The target is a type II toxin-antitoxin system RelE/ParE family toxin from Eubacteriales.

Target sequence: MKLRYTPEARADVREMLEYIRETLKNPLAANRIAARLLESCSRLKDQPLMGATLAEKVGRETDLRYLISGKHIVFYRVEDDAVSVIRILDGRTNYMRVLFHEQN

Starting nanobody, numbered sequentially along the chain: EVQLVESGGGLVQAGGSLGLSCSASGLPGRIYLMGWYRQAPGKQREFVARITVDGSAYYADTVKGRFTISRDNAKNTVYLQMNSLKPEDTAVYYCSSEYSFEDEYWGQGTLVTVSS

This is the structural model for those sequences.
């Protein structure tokens, strides 16, 4: 399956990596986290259903799935011929507010 | 222009070994993830191996223990050492590169033929 990233998912990653590189002054950690996230997302091309359903986790109506990669959660949707990565958020934050609060 | 160029393909006898390489050029930044996929005639492309910029390697179950992926970050080159080759390993081998969270880049492929 083809793998796509929404503009919001790309912004999530860009902002996270910029903070680690520039504010925390840790470019080695930024590279390692980027590589791990990319590898986790690339598995979805071969195994699009490997993540769990978000509806069961949060008790809400949604077609999103999620995959845990280190401290981050990759939220994605399986479409006809592609997997779309919707958001990549820190799993220790109130990601539910970000994911559902202002997206509609 | 981004280019991925595979080399090292050829004909080899079952039980033999073959080394592939892939050089990336024209990329604007660091390559976070490089990998190998293969496609046999009439089949879908399948994953073979991936390696991260920090050297963590991942393998398909069908090649684990026989294939070794490695990379040279200074040369933007990825290698695939294939040992104990079987006729089932016959395929066109494609190099891939994922240097950002955008579309991936692919080489044109190199043919590996394993004769019985």
């Amino acid at each position: 399956m083809k793998l796509r990233y929404t503009p919001e998912a790309r912004a999530d990653v860009r902002e996270m990596l910029e903070y680690i590189r520039e504010t925390l002054k840790n470019p080695l950690a930024a590279n390692r986290i980027a590589a791990r996230l990319l590898e986790s997302c690339s598995r979805l091309k071969d195994q699009p259903l490997m993540g769990a359903t978000l509806a069961e986790k949060v008790g809400r109506e949604t077609d999103l799935r999620y995959l845990i990669s280190g401290k981050h959660i990759v939220f994605y949707r399986v479409e006809d011929d592609a997997v779309s990565v919707i958001r990549i958020l820190d799993g220790r934050t109130n990601y539910m507010r970000v994911l559902f609060h202002e997206q509609n | 222009e981004v280019q991925l160029v595979e080399s090292g393909g050829g004909l080899v006898q079952a039980g033999g070994s073959l080394g592939l390489s892939c050089s990336a050029s024209g990329l604007p930044g660091r390559i976070y993830l490089m990998g190998w996929y293969r496609q046999a005639p009439g089949k879908q492309r399948e994953f073979v191996a991936r390696i991260t910029v920090d050297g963590s390697a991942y393998y398909a179950d069908t090649v684990k223990g026989r294939f070794t992926i490695s990379r040279d970050n200074a040369k933007n080159t990825v290698y695939l050492q294939m040992n104990s080759l079987k006729p089932e390993d016959t395929a066109v081998y494609y190099c891939s590169s994922e240097y950002s969270f955008e579309d991936e880049y692919w080489g044109q492929g190199t043919l590996v033929t394993v004769s019985s």

Every structure and outcome here reflects a computational prediction of the interface rather than a laboratory measurement.

## Mutant 1: position 58

Relative to the starting sequence, Tyr58→Asn weakens the predicted association with the target. This CDR2 tyrosine rests against target Glu39, and asparagine may be too short to replace it. The mutant cannot be placed reliably, so its own contacts are unknown.

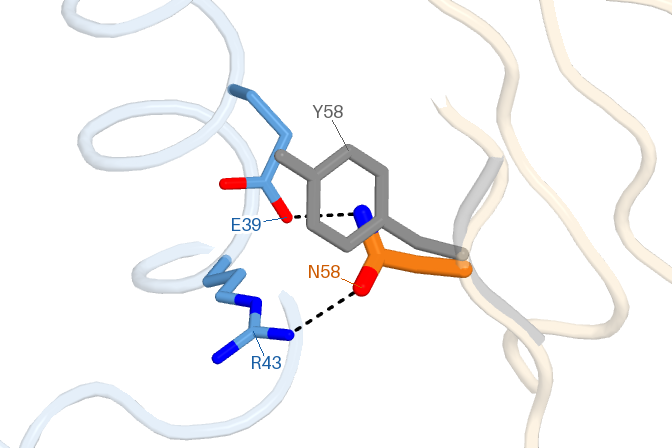
Tyr58→Asn near target Glu39 and Arg43, with the old side chain gray, the new one orange and target residues blue. The close-ups each come from a single predicted structure, whose polar contacts are dashed; the discussion ignores those that don't recur across predictions.

## Mutant 2: positions 32 and 50

For this binder, Tyr32→Ile + Arg50→Lys is predicted to hinder binding severely. Tyr32 hydrogen-bonds to target Arg21 and lies against Asn31, Ala34 and Ala35, while binder Arg50 forms salt bridges with target Glu39 and Asp46. Lysine may span those carboxylates less well, but with two changes and no dependable structure, I cannot assign blame.

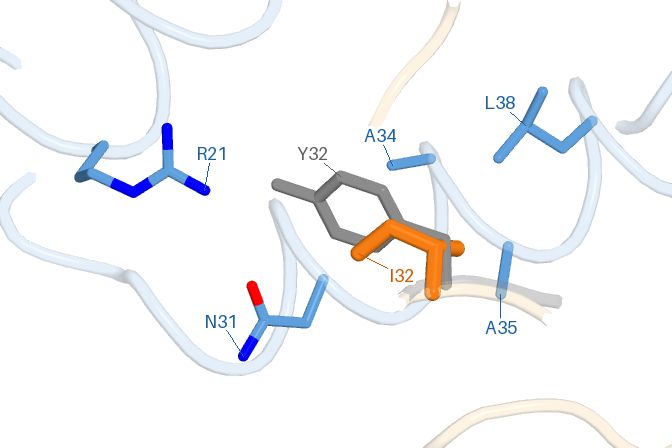
Tyr32→Ile with target Arg21, Asn31, Ala34, Ala35 and Leu38.

## Mutant 3: positions 53 and 58

Honestly, the Val53→Ile + Tyr58→Ile mutant looks like a step backward in the prediction. Val53 only grazes target Asn31 and Ala35, and the ring against target Glu39 is again removed. The new arrangement is too uncertain to interpret, and the starting sequence remains the parent.

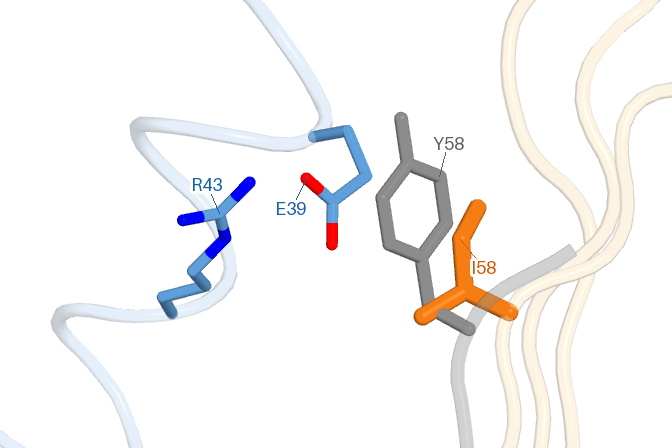
Tyr58→Ile beside target Glu39 and Arg43.

## Mutant 4: position 98

Glu98→Asn strengthens the predicted association and enters the parent sequence. This CDR3 residue keeps its contact with target Leu38 but gives up a hydrogen bond to Ser42 and a salt bridge to Lys45. Elsewhere, binder Thr52 meets target Glu39, and binder Arg50 no longer sits close to the like-charged target Arg43. Perhaps stripping water from the carboxylate costs more than its bonds repay.

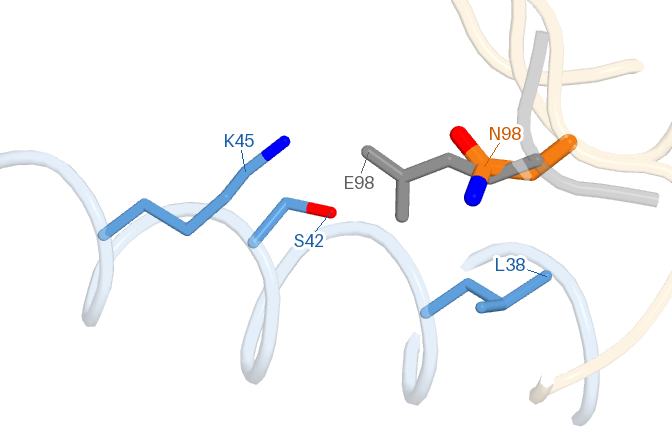
Glu98→Asn with target Leu38, Ser42 and Lys45.

## Mutant 5: position 32

Tyr32→Leu helps modelled binding and is carried forward. The CDR1 side chain loses its hydrogen bond to target Arg21 and its contact with Ala34, but still meets Asn31, Ala35 and Leu38. Binder Val53 settles against target Asn31, while binder Arg30, Phe47 and Thr52 lose contacts. Leucine may simply fit this largely nonpolar helical patch more comfortably.

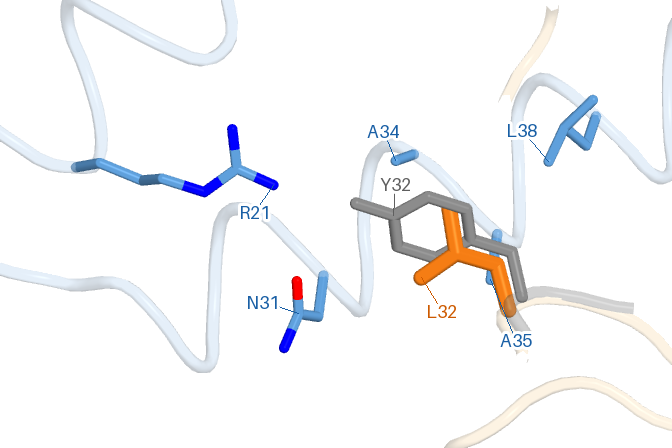
Tyr32→Leu with target Arg21, Asn31, Ala34, Ala35 and Leu38.

## Mutant 6: positions 32 and 101

The Leu32→Trp + Phe101→Ile mutant looks like a setback in the prediction. Tryptophan trades target Asn31 for Leu17 and Ala34. In CDR3, isoleucine keeps target Tyr5, Val13 and Leu38 but loses Ala34 and Leu37. I suspect an underfilled hydrophobic pocket, though either mutation could be responsible.

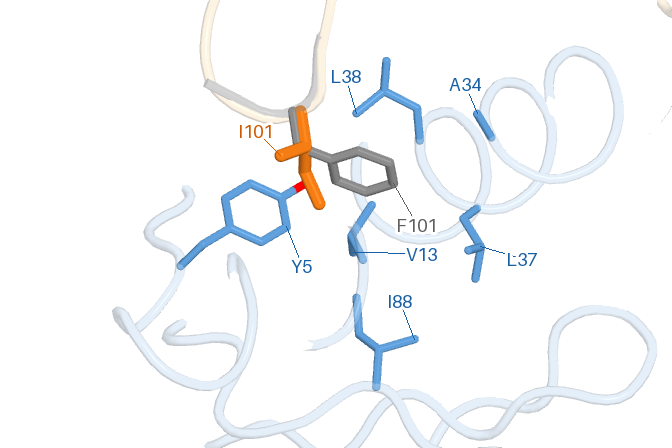
Phe101→Ile among target Tyr5, Val13, Ala34, Leu37, Leu38 and Ile88.

## Mutant 7: position 54

Relative to the parent sequence, Asp54→Leu weakens the computed association. Both side chains lie against target Arg32, but binder Leu32 loses target Asn31 and Ala35, and binder Val53 also loses Asn31. An acid probably suits this arginine-bearing stretch of helix better than a hydrocarbon does.

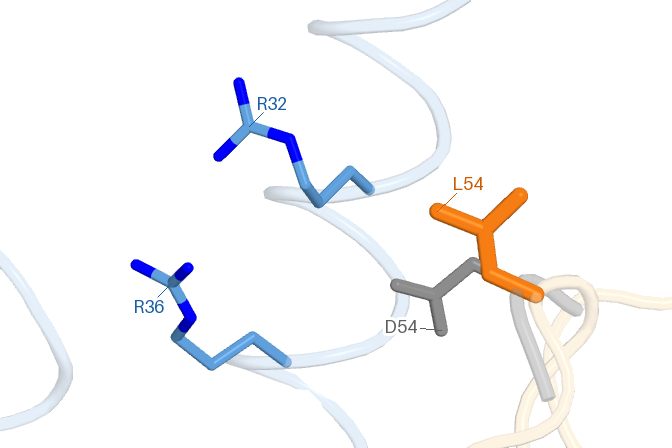
Asp54→Leu near target Arg32 and Arg36.

## Mutant 8: position 56

Ser56→Tyr is predicted to be binding-neutral and is not kept. Serine has no consistent partner, whereas tyrosine reaches target Arg36. Leaning on a flexible arginine apparently adds little.

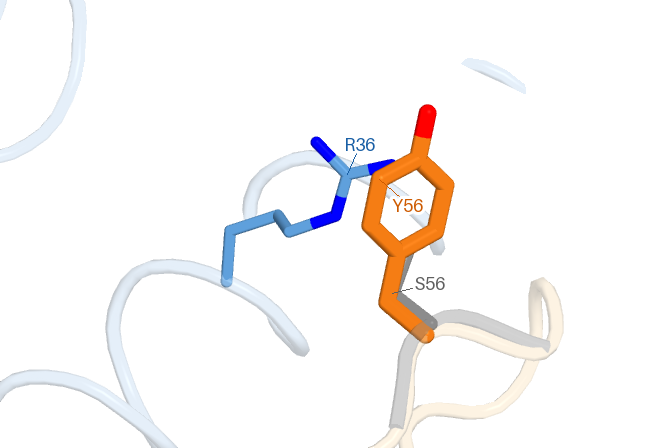
Ser56→Tyr beside target Arg36.

## Mutant 9: positions 53 and 58

The Val53→Ile + Tyr58→Arg mutant looks like a predicted improvement and becomes the parent sequence. Ile53 keeps the contact with target Asn31. Arg58 adds a salt bridge to target Glu39, despite lying against the positive Arg43. Binder Arg50 and Thr52 also gain packing against Glu39, and binder Phe47 against target Asp46. The contrast with mutant 3, which also carries Ile53, points toward the salt bridge, but the parents differ, so neither mutation is isolated.

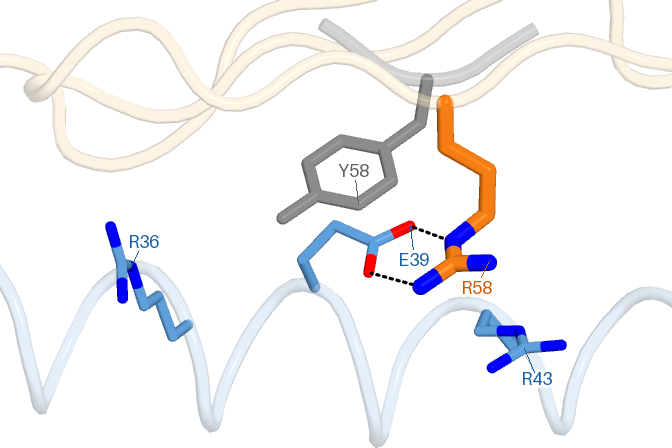
Tyr58→Arg with target Arg36, Glu39 and Arg43.

## Mutant 10: position 56

Ser56→Ile leaves the predicted association essentially unaltered. Isoleucine merely brushes target Arg36 where serine makes no lasting contact, which suggests a peripheral position. Serine stays.

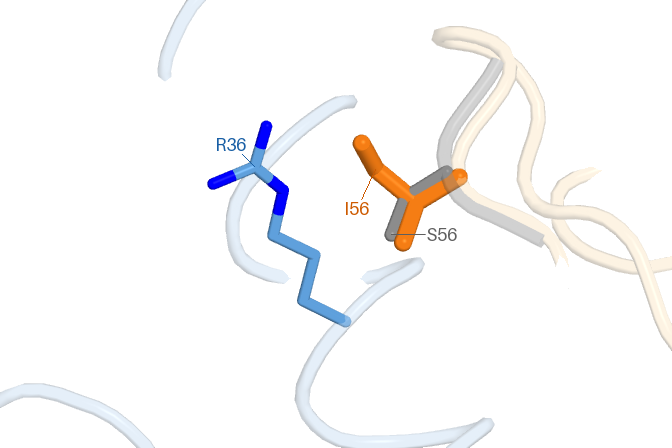
Ser56→Ile beside target Arg36.

## Mutant 11: position 52

For this binder, Thr52→Tyr greatly hinders predicted binding. Threonine sits against target Ala35 and Glu39, and tyrosine adds Leu38 and a hydrogen bond to Glu39. However, the nanobody shifts, and its Leu32, Leu33 and Phe47 lose target Ala35, Glu39 and Asp46, respectively. The ring is probably too bulky to fit without displacing its neighbours.

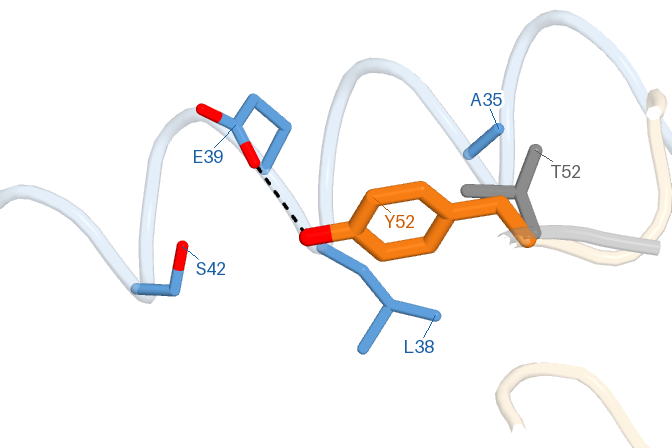
Thr52→Tyr with target Ala35, Leu38, Glu39 and Ser42, the old binder superimposed on the new pose.

## Mutant 12: positions 30 and 50

Honestly, the Arg30→His + Arg50→His mutant looks like a step backward as modelled. His30 loses the hydrogen bond to target Asn31. His50 hydrogen-bonds to target Glu39, but the salt bridges to Glu39 and Asp46 and the contact with Ser42 are gone. Those lost bridges are a plausible cause, although position 30 may contribute.

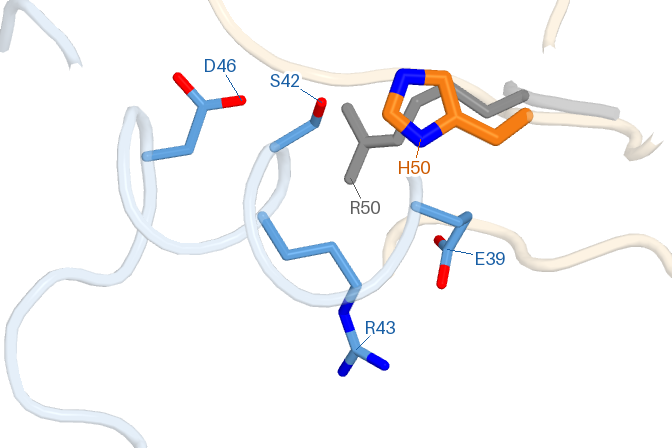
Arg50→His with target Glu39, Ser42, Arg43 and Asp46.

## Mutant 13: position 33

Leu33→Tyr sharply weakens the predicted association. This CDR1 leucine nestles against target Leu38 and Glu39, and the mutant yields no trustworthy placement. My guess is that there is no room for a ring so close to the helix.

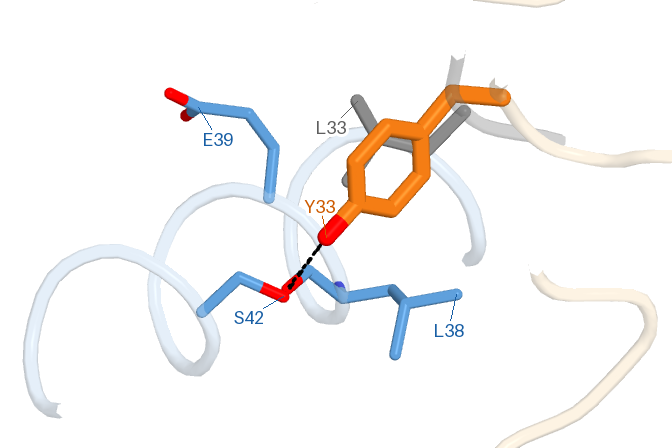
Leu33→Tyr with target Leu38, Glu39 and Ser42.

## Mutant 14: positions 28 and 100

Pro28→Ala + Ser100→Asp helps computed binding, and both join the parent sequence. Position 28 has no stable target contact before or after, position 100 only skims target Leu38 in either form, and binder Glu102 loses a salt bridge to target Arg10. The contacts do not explain this gain.

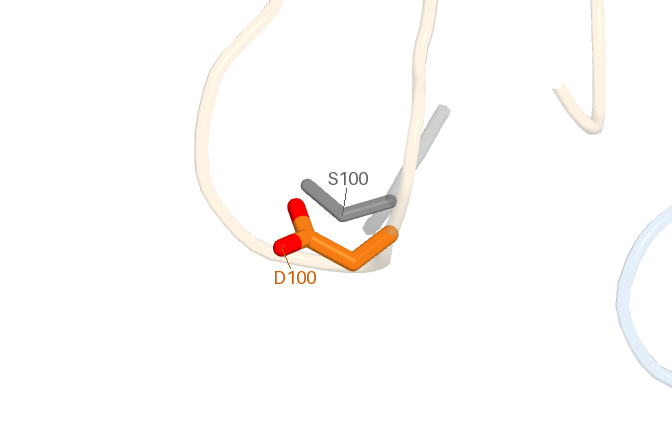
Ser100→Asp, with no target residue near enough to show.

## Mutant 15: position 101

The Phe101→Leu mutant looks like a loss in the prediction. Like isoleucine earlier, leucine retains target Tyr5, Val13 and Leu38, here giving up Ala34, Leu37 and Ile88. Recovering the salt bridge from binder Glu102 to target Arg10 does not compensate. This single mutation supports the idea that the pocket needs the full reach of the ring.

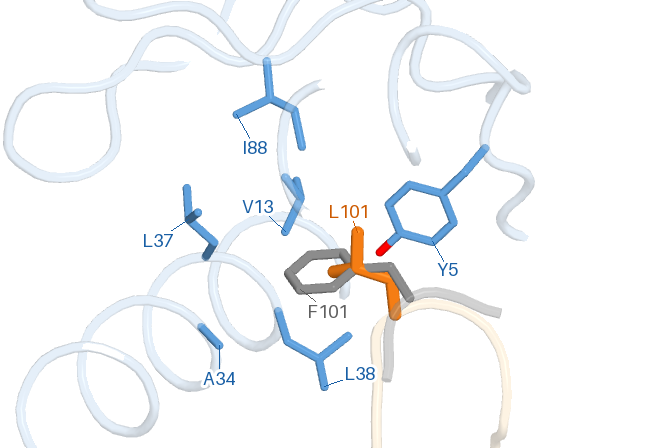
Phe101→Leu among target Tyr5, Val13, Ala34, Leu37, Leu38 and Ile88.

## Mutant 16: position 98

Relative to the parent sequence, Asn98→Leu greatly weakens the modelled association. Asparagine rests on target Leu38, whereas leucine makes only glancing contact with Leu38 and Ser42. Despite the hydrophobic neighbour, the site seems to prefer the flat, polar amide.

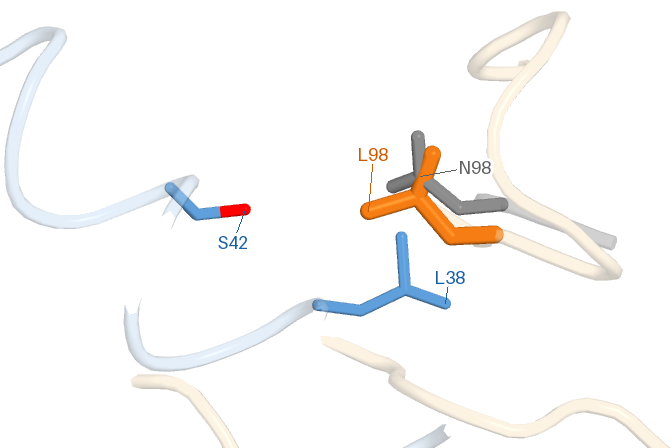
Asn98→Leu beside target Leu38 and Ser42.

## Mutant 17: positions 56 and 98

Ser56→Ile + Asn98→Gln is binding-neutral in the prediction, so the parent sequence stands. Position 56 still just grazes target Arg36. Glutamine keeps target Leu38 and adds a hydrogen bond to Ser42, and binder Glu102 regains its bridge to target Arg10. Since Ile56 alone makes little difference in mutant 10, either uncharged amide probably serves at 98.

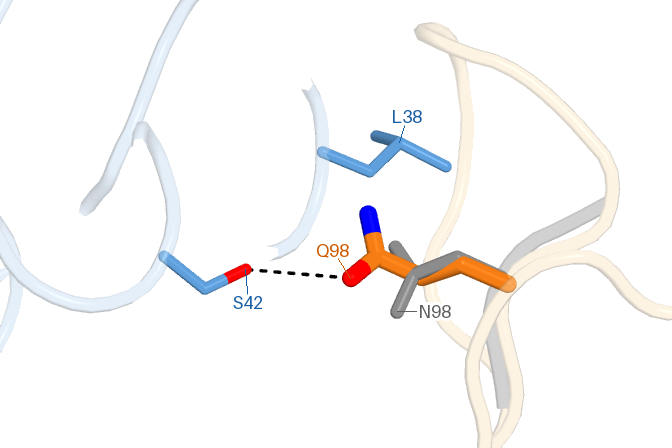
Asn98→Gln beside target Leu38 and Ser42.

## Mutant 18: position 104

Honestly, the Glu104→Val mutant looks like a large step backward in predicted binding. The CDR3 salt bridge to target Lys45 disappears, valine finds no regular partner, and binder Tyr37 loses its hydrogen bond to the same lysine. The glutamate probably holds Lys45 in place for both interactions.

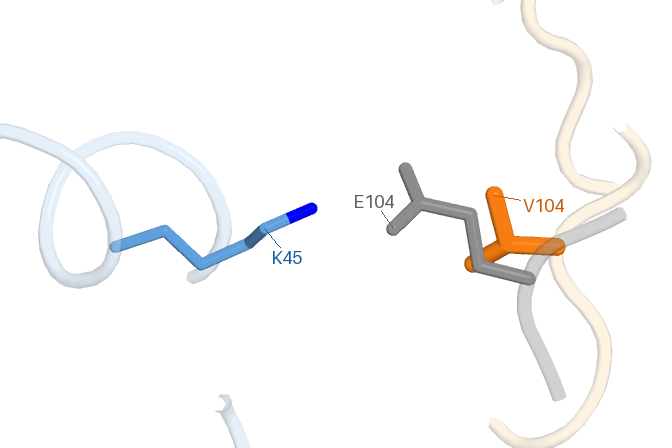
Glu104→Val beside target Lys45.

## The resulting design

The best design is mutant 14, carrying Pro28→Ala + Tyr32→Leu + Val53→Ile + Tyr58→Arg + Glu98→Asn + Ser100→Asp. Its predicted binding is far better than that of the starting nanobody, and its interface is modelled with confidence.

Final sequence: EVQLVESGGGLVQAGGSLGLSCSASGLAGRILLMGWYRQAPGKQREFVARITIDGSARYADTVKGRFTISRDNAKNTVYLQMNSLKPEDTAVYYCSSNYDFEDEYWGQGTLVTVSS

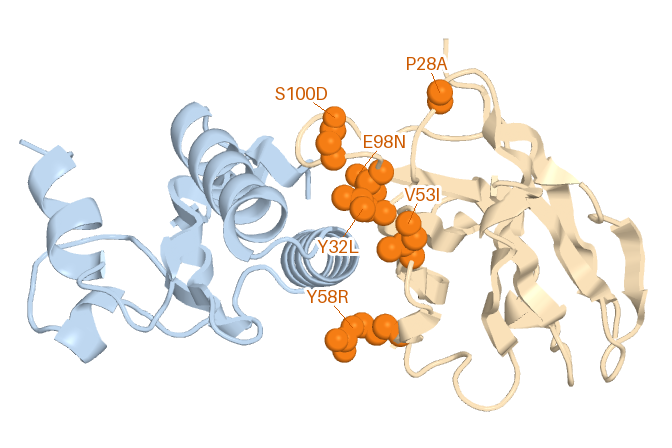
The final complex, with the target pale blue, the binder pale orange and side chains that differ from the start as orange spheres.

## What this target wants

The predictions favor a binder that covers the target helix from Asn31 to Asp46 with closely fitted side chains. Binder Phe101 fills the hydrophobic pocket formed by target Tyr5, Val13, Ala34, Leu37, Leu38 and Ile88. Leucines at binder positions 32 and 33 flank target Leu38, with a small residue favored at binder position 52 and an uncharged amide at 98.

Around this core, they favor complementary charges: binder Arg50 with target Glu39 and Asp46, binder Arg58 with target Glu39, binder Asp54 by target Arg32 and Arg36, and binder Glu104, assisted by framework Tyr37, with target Lys45.

They disfavor tyrosine at binder positions 33 and 52, smaller aliphatic residues at 101, and hydrophobic replacements at 54, 98 and 104. Enlarging residue 56 brings no predicted gain, and a new contact is a poor trade when it displaces established ones.